Scientist: The helical face of the bacterial regulator MntR mixes acidic and basic side chains with exposed hydrophobic ones. How does an antibody Fv complement all three?

The target is: MNLSKSFEDYLETIYLIKKLNGVVRVKNVAKDLDVSMPSVTGAVKKLAGIDLVIYEKYGLIKLTKKGEKLAKEVYKKHEALFVFLTKFLGVTKEVALKEACAIEHDISDSTLKKLKKFIARR

The starting Fv is: VH: QVQLVQSGAEVKKPGESLKISCKGSGYTFTSYSIGWVRQKPGKGLEWVGIIYPKDSKARYSPSFQGLVTFSADKSSSTAYLQWSSLQASDTAIYYCARIGSDTATRWLDVWGQGTTVTVSS VL: QSVLTQPPSASGTPGQRVTISCSGGSSDDPYLLVNWYQQLPATAPKLLIYNNNKRPSGVSDRFSGSKSGTSASLAISGLQSVDEADYFCAADFHKLQAFLFGGGTKLTVL

Colleague: Every structure and binding effect here is computed, not measured. Numbering is sequential along each chain; residues marked heavy or light are the antibody's, and the rest are the target's. Each candidate is compared with the reference, the best design so far.

Scientist: Light D28 grazes K76, and light A98 rests on L20. What's the predicted binding outcome of light D28E with light A98S?

Colleague: A reduction, so both are dropped. Light E28 hydrogen-bonds to Y15, pairs with K19 and lies against K72, Y75 and K76, while light S98 still meets L20. These added contacts don't explain the loss.

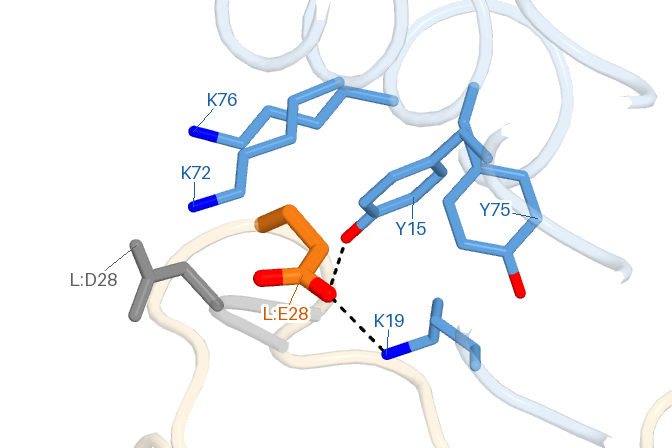
Light D28E is shown near Y15, K19, K72, Y75 and K76, with the old side chain gray, the new one orange and target residues blue. Here and below, any dashes link polar atoms that lie close in one sampled model; only those that persist from model to model count as bonds in the text.

Scientist: Light K95 forms salt bridges with E12 and E104 amid L16, H78, L97 and C101; light L100 touches L20. Is binding predicted to be better with light K95R and light L100K?

Colleague: Yes, better, and this becomes the reference. Light R95 bridges E12 and D32 and hydrogen-bonds to T13, while light K100 adds a hydrogen bond to L20's backbone. Arginine's broad charged tip plausibly serves several partners at once, though either substitution could supply the gain.

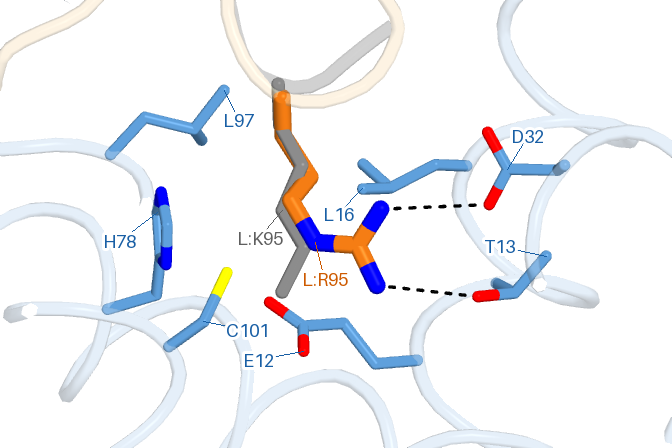
Light K95R is shown with E12, T13, L16, D32 and H78.

Scientist: Light D29 hydrogen-bonds to Y75 near the like-charged E79, and light R95 pairs with E12 and D32. Would you expect light D29K with light R95W to loosen the hold?

Colleague: Yes, the predicted hold loosens greatly, and the reference stands. No reliable pose emerges. Tryptophan cannot form arginine's salt bridges, which may matter, but the charge reversal could also contribute.

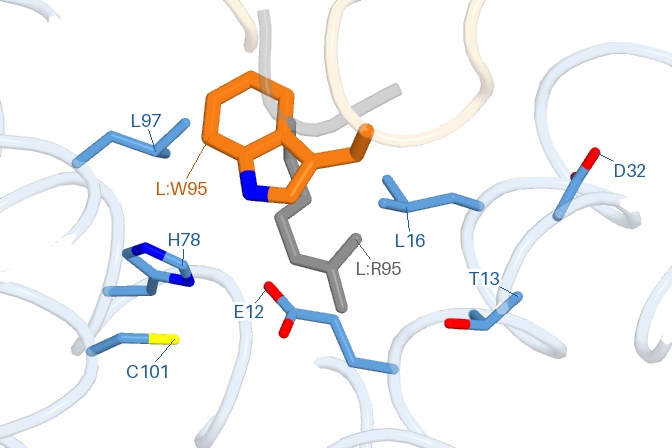
Light R95W is shown with E12, T13, L16, D32 and H78.

Scientist: Heavy T103 touches T86 and G90 and makes a backbone hydrogen bond to K93, which heavy R106 lies against. Would heavy T103S with heavy R106F be expected to raise or lower binding?

Colleague: Lower it, most likely, so neither stays. Heavy S103 bonds to T86's backbone, heavy F106 only brushes K93, and heavy P62 loses I17, L20 and N21. That distant loss suggests the Fv sits less favorably.

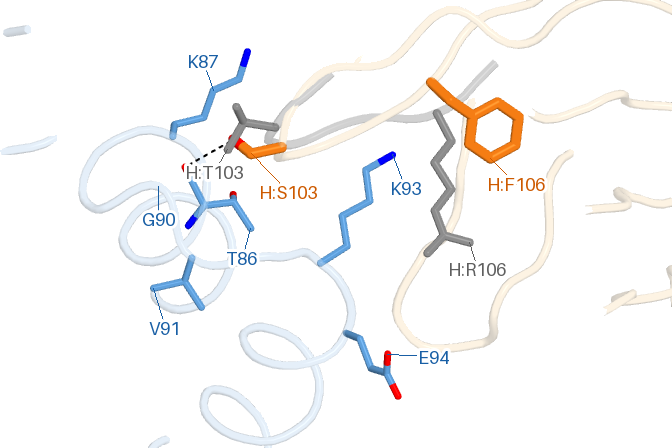
Heavy T103S and heavy R106F are shown near T86, G90 and K93.

Scientist: Heavy A104 skims F82, T86, K87 and K93; light Y31 lies across E79, A80 and V83. Would heavy A104L with light Y31N count as affinity-maturing?

Colleague: No, predicted affinity erodes, and the reference holds. Heavy L104 reaches V83 and K87, but light N31 scarcely meets E79, and light D28 loses a salt bridge with K19. The new packing may not repay those losses.

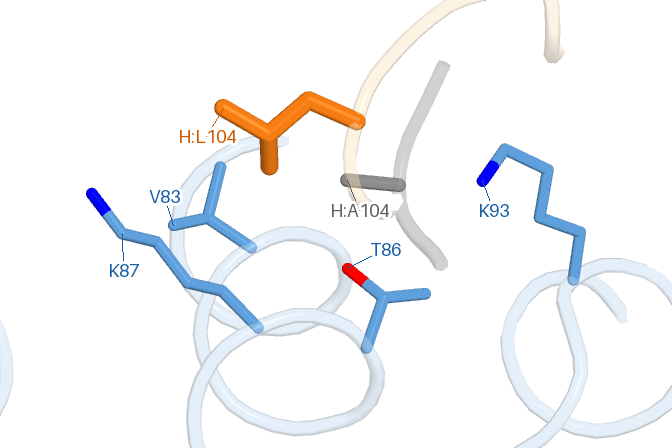
Heavy A104L is shown with V83, T86, K87 and K93.

Scientist: Light Y31 still covers that patch, and light L33 has no stable contact. What's the predicted outcome of light Y31S with light L33E?

Colleague: An improvement, giving a new reference. Neither new residue makes a stable contact. The loop's partners shift: light D29 pairs with K72 and light P30 meets Y15, while light D28 loses its bonds to Y15 and K19. Added negative charge may suit the nearby lysines, but the contacts don't clearly explain the gain.

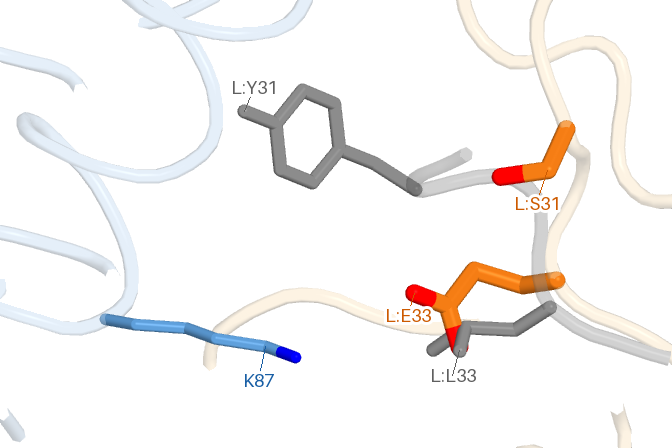
Light Y31S and light L33E are shown with K87, the old binder laid onto the new pose.

Scientist: Heavy R106 lies against K93, light P30 touches Y15, Y75 and K76, and light S31 has no regular partner. Does the model bind better with heavy R106E, light P30E and light S31Y?

Colleague: Yes, predicted binding improves, and all three enter the reference. Heavy E106 pairs with K93, and light E30 with K116. The restored light Y31 covers E79, A80, V83, K116 and I119. Putting acids opposite lysines probably helps, especially where a positive charge sat before, though no substitution is isolated.

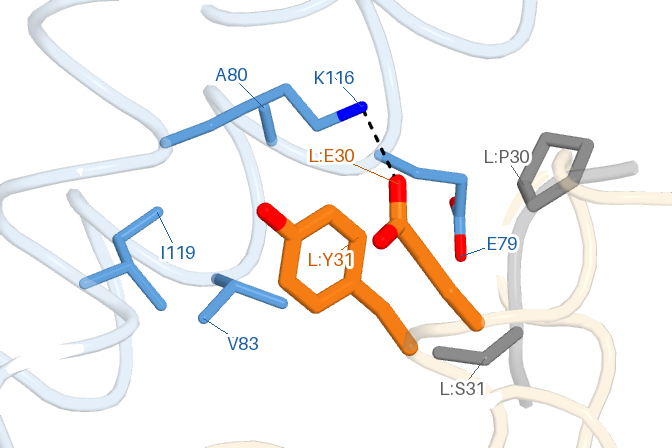
Light S31Y and light P30E are shown with E79, A80, V83, K116 and I119, the old binder laid onto the new pose.

Scientist: Light S27 hydrogen-bonds to K76, and light L96 nestles against L16, I17 and L20. Would you expect light S27V with light L96R to loosen the hold?

Colleague: Yes, sharply in the prediction, so both are discarded. Light V27 loses K76, and light D28 loses Y15 and K19. Light R96 gains a salt bridge with D32 but gives up I17. That hydrophobic patch may suit leucine better than a charged side chain.

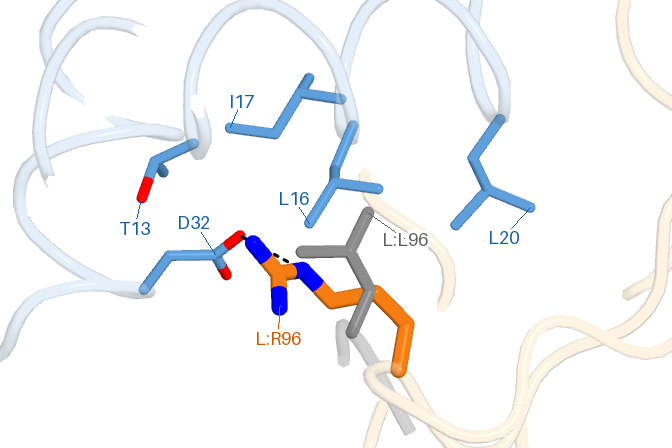
Light L96R is shown with L16, I17, L20 and D32.

Scientist: Heavy S101 grazes K93. Light D28 bonds to Y15, pairs with K19 and touches Y75 and K76. Would heavy S101N with light D28Y be expected to raise or lower binding?

Colleague: Lower it, most likely by a lot; the reference stays. Light Y28 lies on Y15, K19 and Y75 without aspartate's polar bonds. Heavy N101 makes no lasting contact, and heavy D102 and heavy T105 lose their backbone bonds to K93. Either set of losses could be responsible.

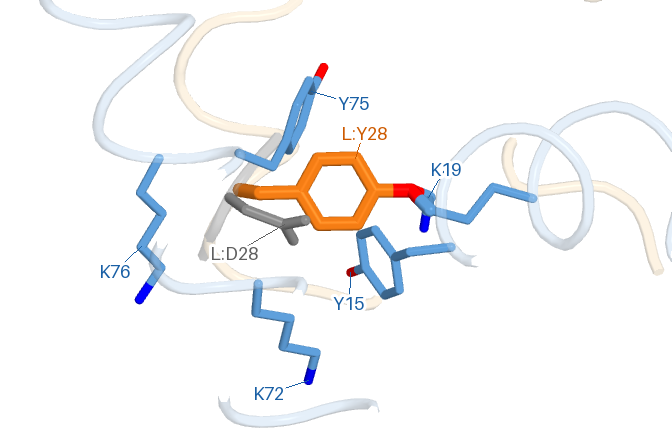
Light D28Y is shown with Y15, K19, Y75 and K76.

Scientist: Heavy D102 makes a backbone hydrogen bond to K93, and light F93 covers K19 and L20. Would heavy D102V with light F93G mature affinity?

Colleague: No, computed affinity erodes badly, and neither is kept. Both new residues lose hold of the target. Glycine offers nothing to replace the ring's packing, and valine removes an acid near a lysine, so both are plausible causes.

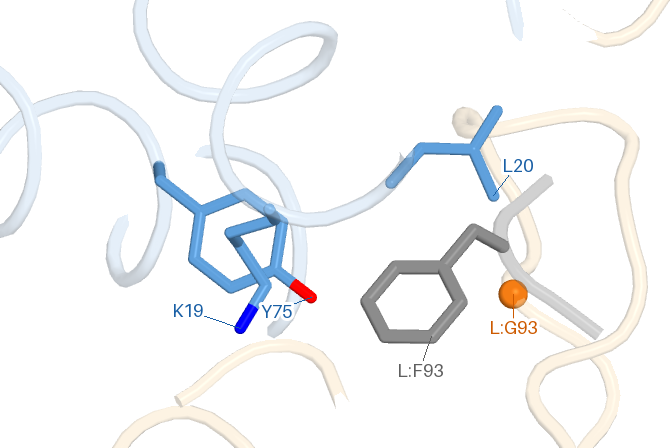
Light F93G is shown with K19, L20 and Y75.

Scientist: Heavy S33 has no stable contact, and heavy T105 makes a backbone hydrogen bond to K93. What's the predicted outcome of heavy S33A with heavy T105S?

Colleague: No meaningful shift, so the reference is retained. Heavy A33 has no partner either, heavy S105 only brushes K93, and heavy P62 loses N28. Those lost contacts appear dispensable here.

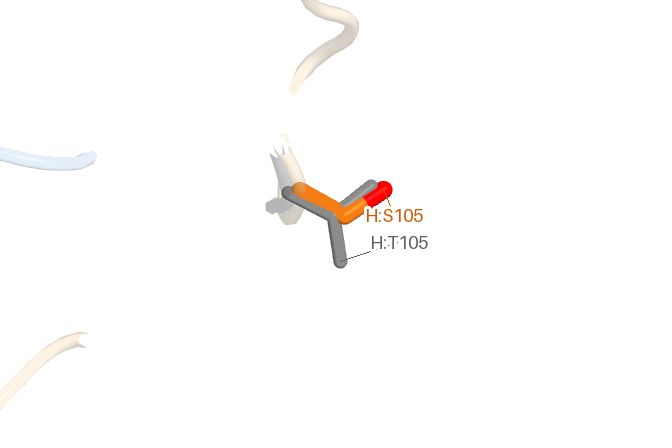
Heavy T105S is shown, with no target residue close enough to draw.

Scientist: Light D28 engages Y15 and K19, light Y31 spans E79 to I119 across its patch, and light L96 meets L16, I17 and L20. Is predicted binding better with light D28G, light Y31R and light L96R?

Colleague: No, far worse, and the reference is unchanged. Light G28 and light R31 keep only glancing contacts, and light E30 loses K116. Light R96 bonds to T13 and D32 but leaves I17 and L20. Its new polar bonds apparently cannot offset such widespread losses.

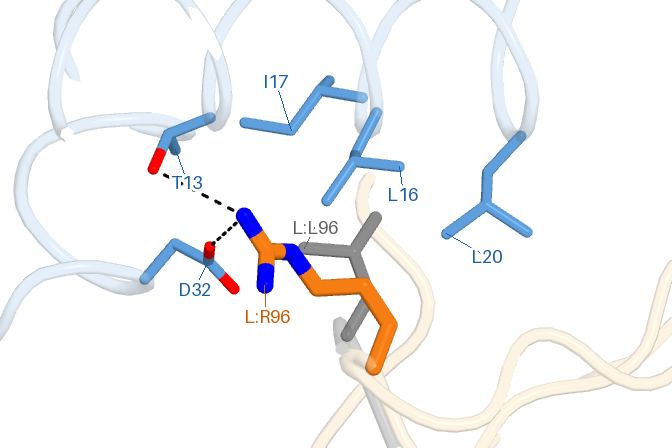
Light L96R is shown with T13, L16, I17, L20 and D32.

Scientist: Heavy R59 pairs with D32, heavy T105 bonds to K93, and light L96 sits on its hydrophobic patch. Would you expect heavy R59I, heavy T105D and light L96F to loosen the hold?

Colleague: Yes, it loosens in the model, so none carries forward. Heavy D105 adds a salt bridge with K87, and light F96 keeps the patch while also touching D32. But heavy I59 loses D32, and light R95 loses its bridge to E12. Weaker pairing with those acids may outweigh the additions.

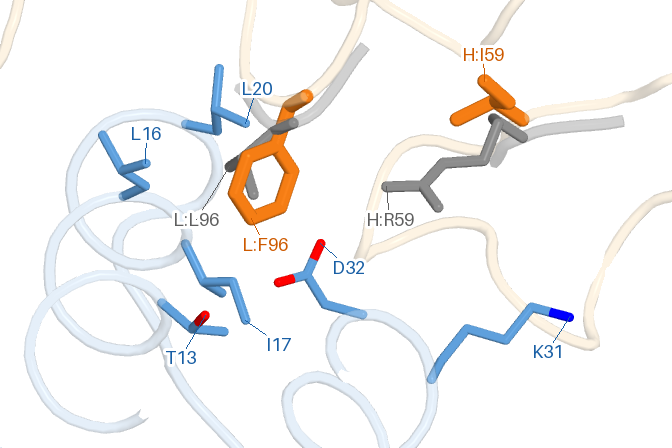
Light L96F and heavy R59I are shown with L16, I17, L20, K31 and D32.

Scientist: Light D28 bonds to Y15 and K19; light Y31 covers E79, A80, V83, K116 and I119. Would light D28A with light Y31R be expected to raise or lower binding?

Colleague: Lower it steeply, most likely, so we keep the reference. Light A28 has no stable partner, and light R31 only skims E79 and V83. Light S27, light D29 and light E30 also lose their bonds to lysines. Removing an acid while adding a base probably unsettles the whole loop against this lysine-rich surface.

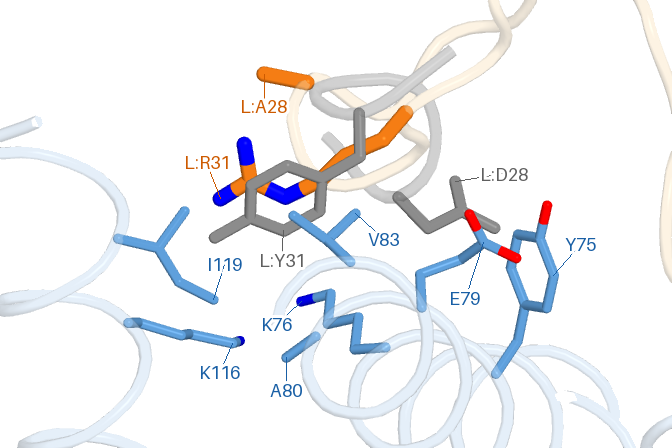
Light Y31R and light D28A are shown with K76, E79, V83, K116 and I119.

Scientist: Light L32 has no regular contact, while light L96 rests on L16, I17 and L20. Would light L32Y with light L96G be affinity-maturing?

Colleague: No, predicted affinity erodes severely, and both are dropped. The complex has no dependable pose. Losing leucine's hydrophobic packing is a likely cause, though the added tyrosine could also disturb its loop.

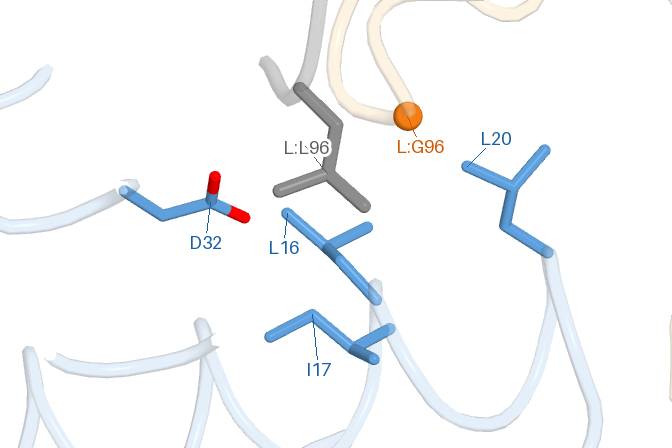
Light L96G is shown with L16, I17, L20 and D32.

Scientist: Which design comes out best overall?

Colleague: The one carrying heavy R106E, light P30E, light L33E, light K95R and light L100K, with light Y31 restored. It is predicted to bind far better than the start, with a confidently modelled interface in which light E33 now pairs with K87.

Its sequence is: VH: QVQLVQSGAEVKKPGESLKISCKGSGYTFTSYSIGWVRQKPGKGLEWVGIIYPKDSKARYSPSFQGLVTFSADKSSSTAYLQWSSLQASDTAIYYCARIGSDTATEWLDVWGQGTTVTVSS VL: QSVLTQPPSASGTPGQRVTISCSGGSSDDEYLEVNWYQQLPATAPKLLIYNNNKRPSGVSDRFSGSKSGTSASLAISGLQSVDEADYFCAADFHRLQAFKFGGGTKLTVL

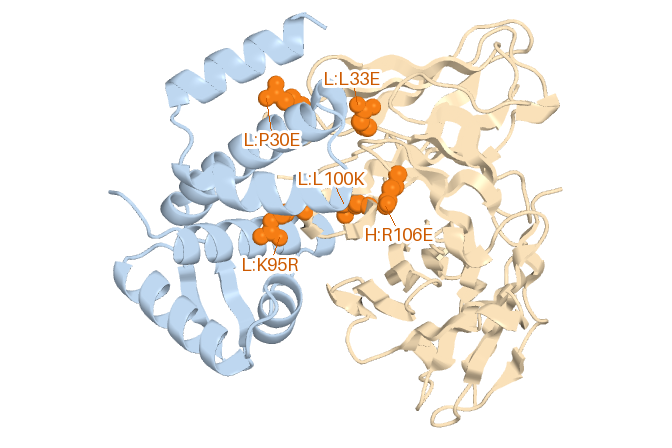
The whole final complex is shown, target pale blue and binder pale orange, with side chains that differ from the start as orange spheres.

Scientist: So what does this target want from a binder?

Colleague: The predictions favor charges matched to each local patch. Arginines at light 95 and heavy 59 serve the acids, the first reaching E12 and D32, the second D32. Acids at light 28, 29, 30 and 33 and heavy 106 meet K19, K116, K87 and K93.

Between them, the favored design places light L96 on L16, I17 and L20, light F93 on K19 and L20, and light K100 at L20's backbone. Light Y31 packs broadly around V83, though one improved candidate does without it.

The predictions discourage replacing light D28, even with glutamate, adding positive charge to that loop, and exchanging light L96 for arginine, phenylalanine or glycine. Since substitutions always come in groups, these preferences are inferences, and an extra salt bridge alone never guarantees better predicted binding.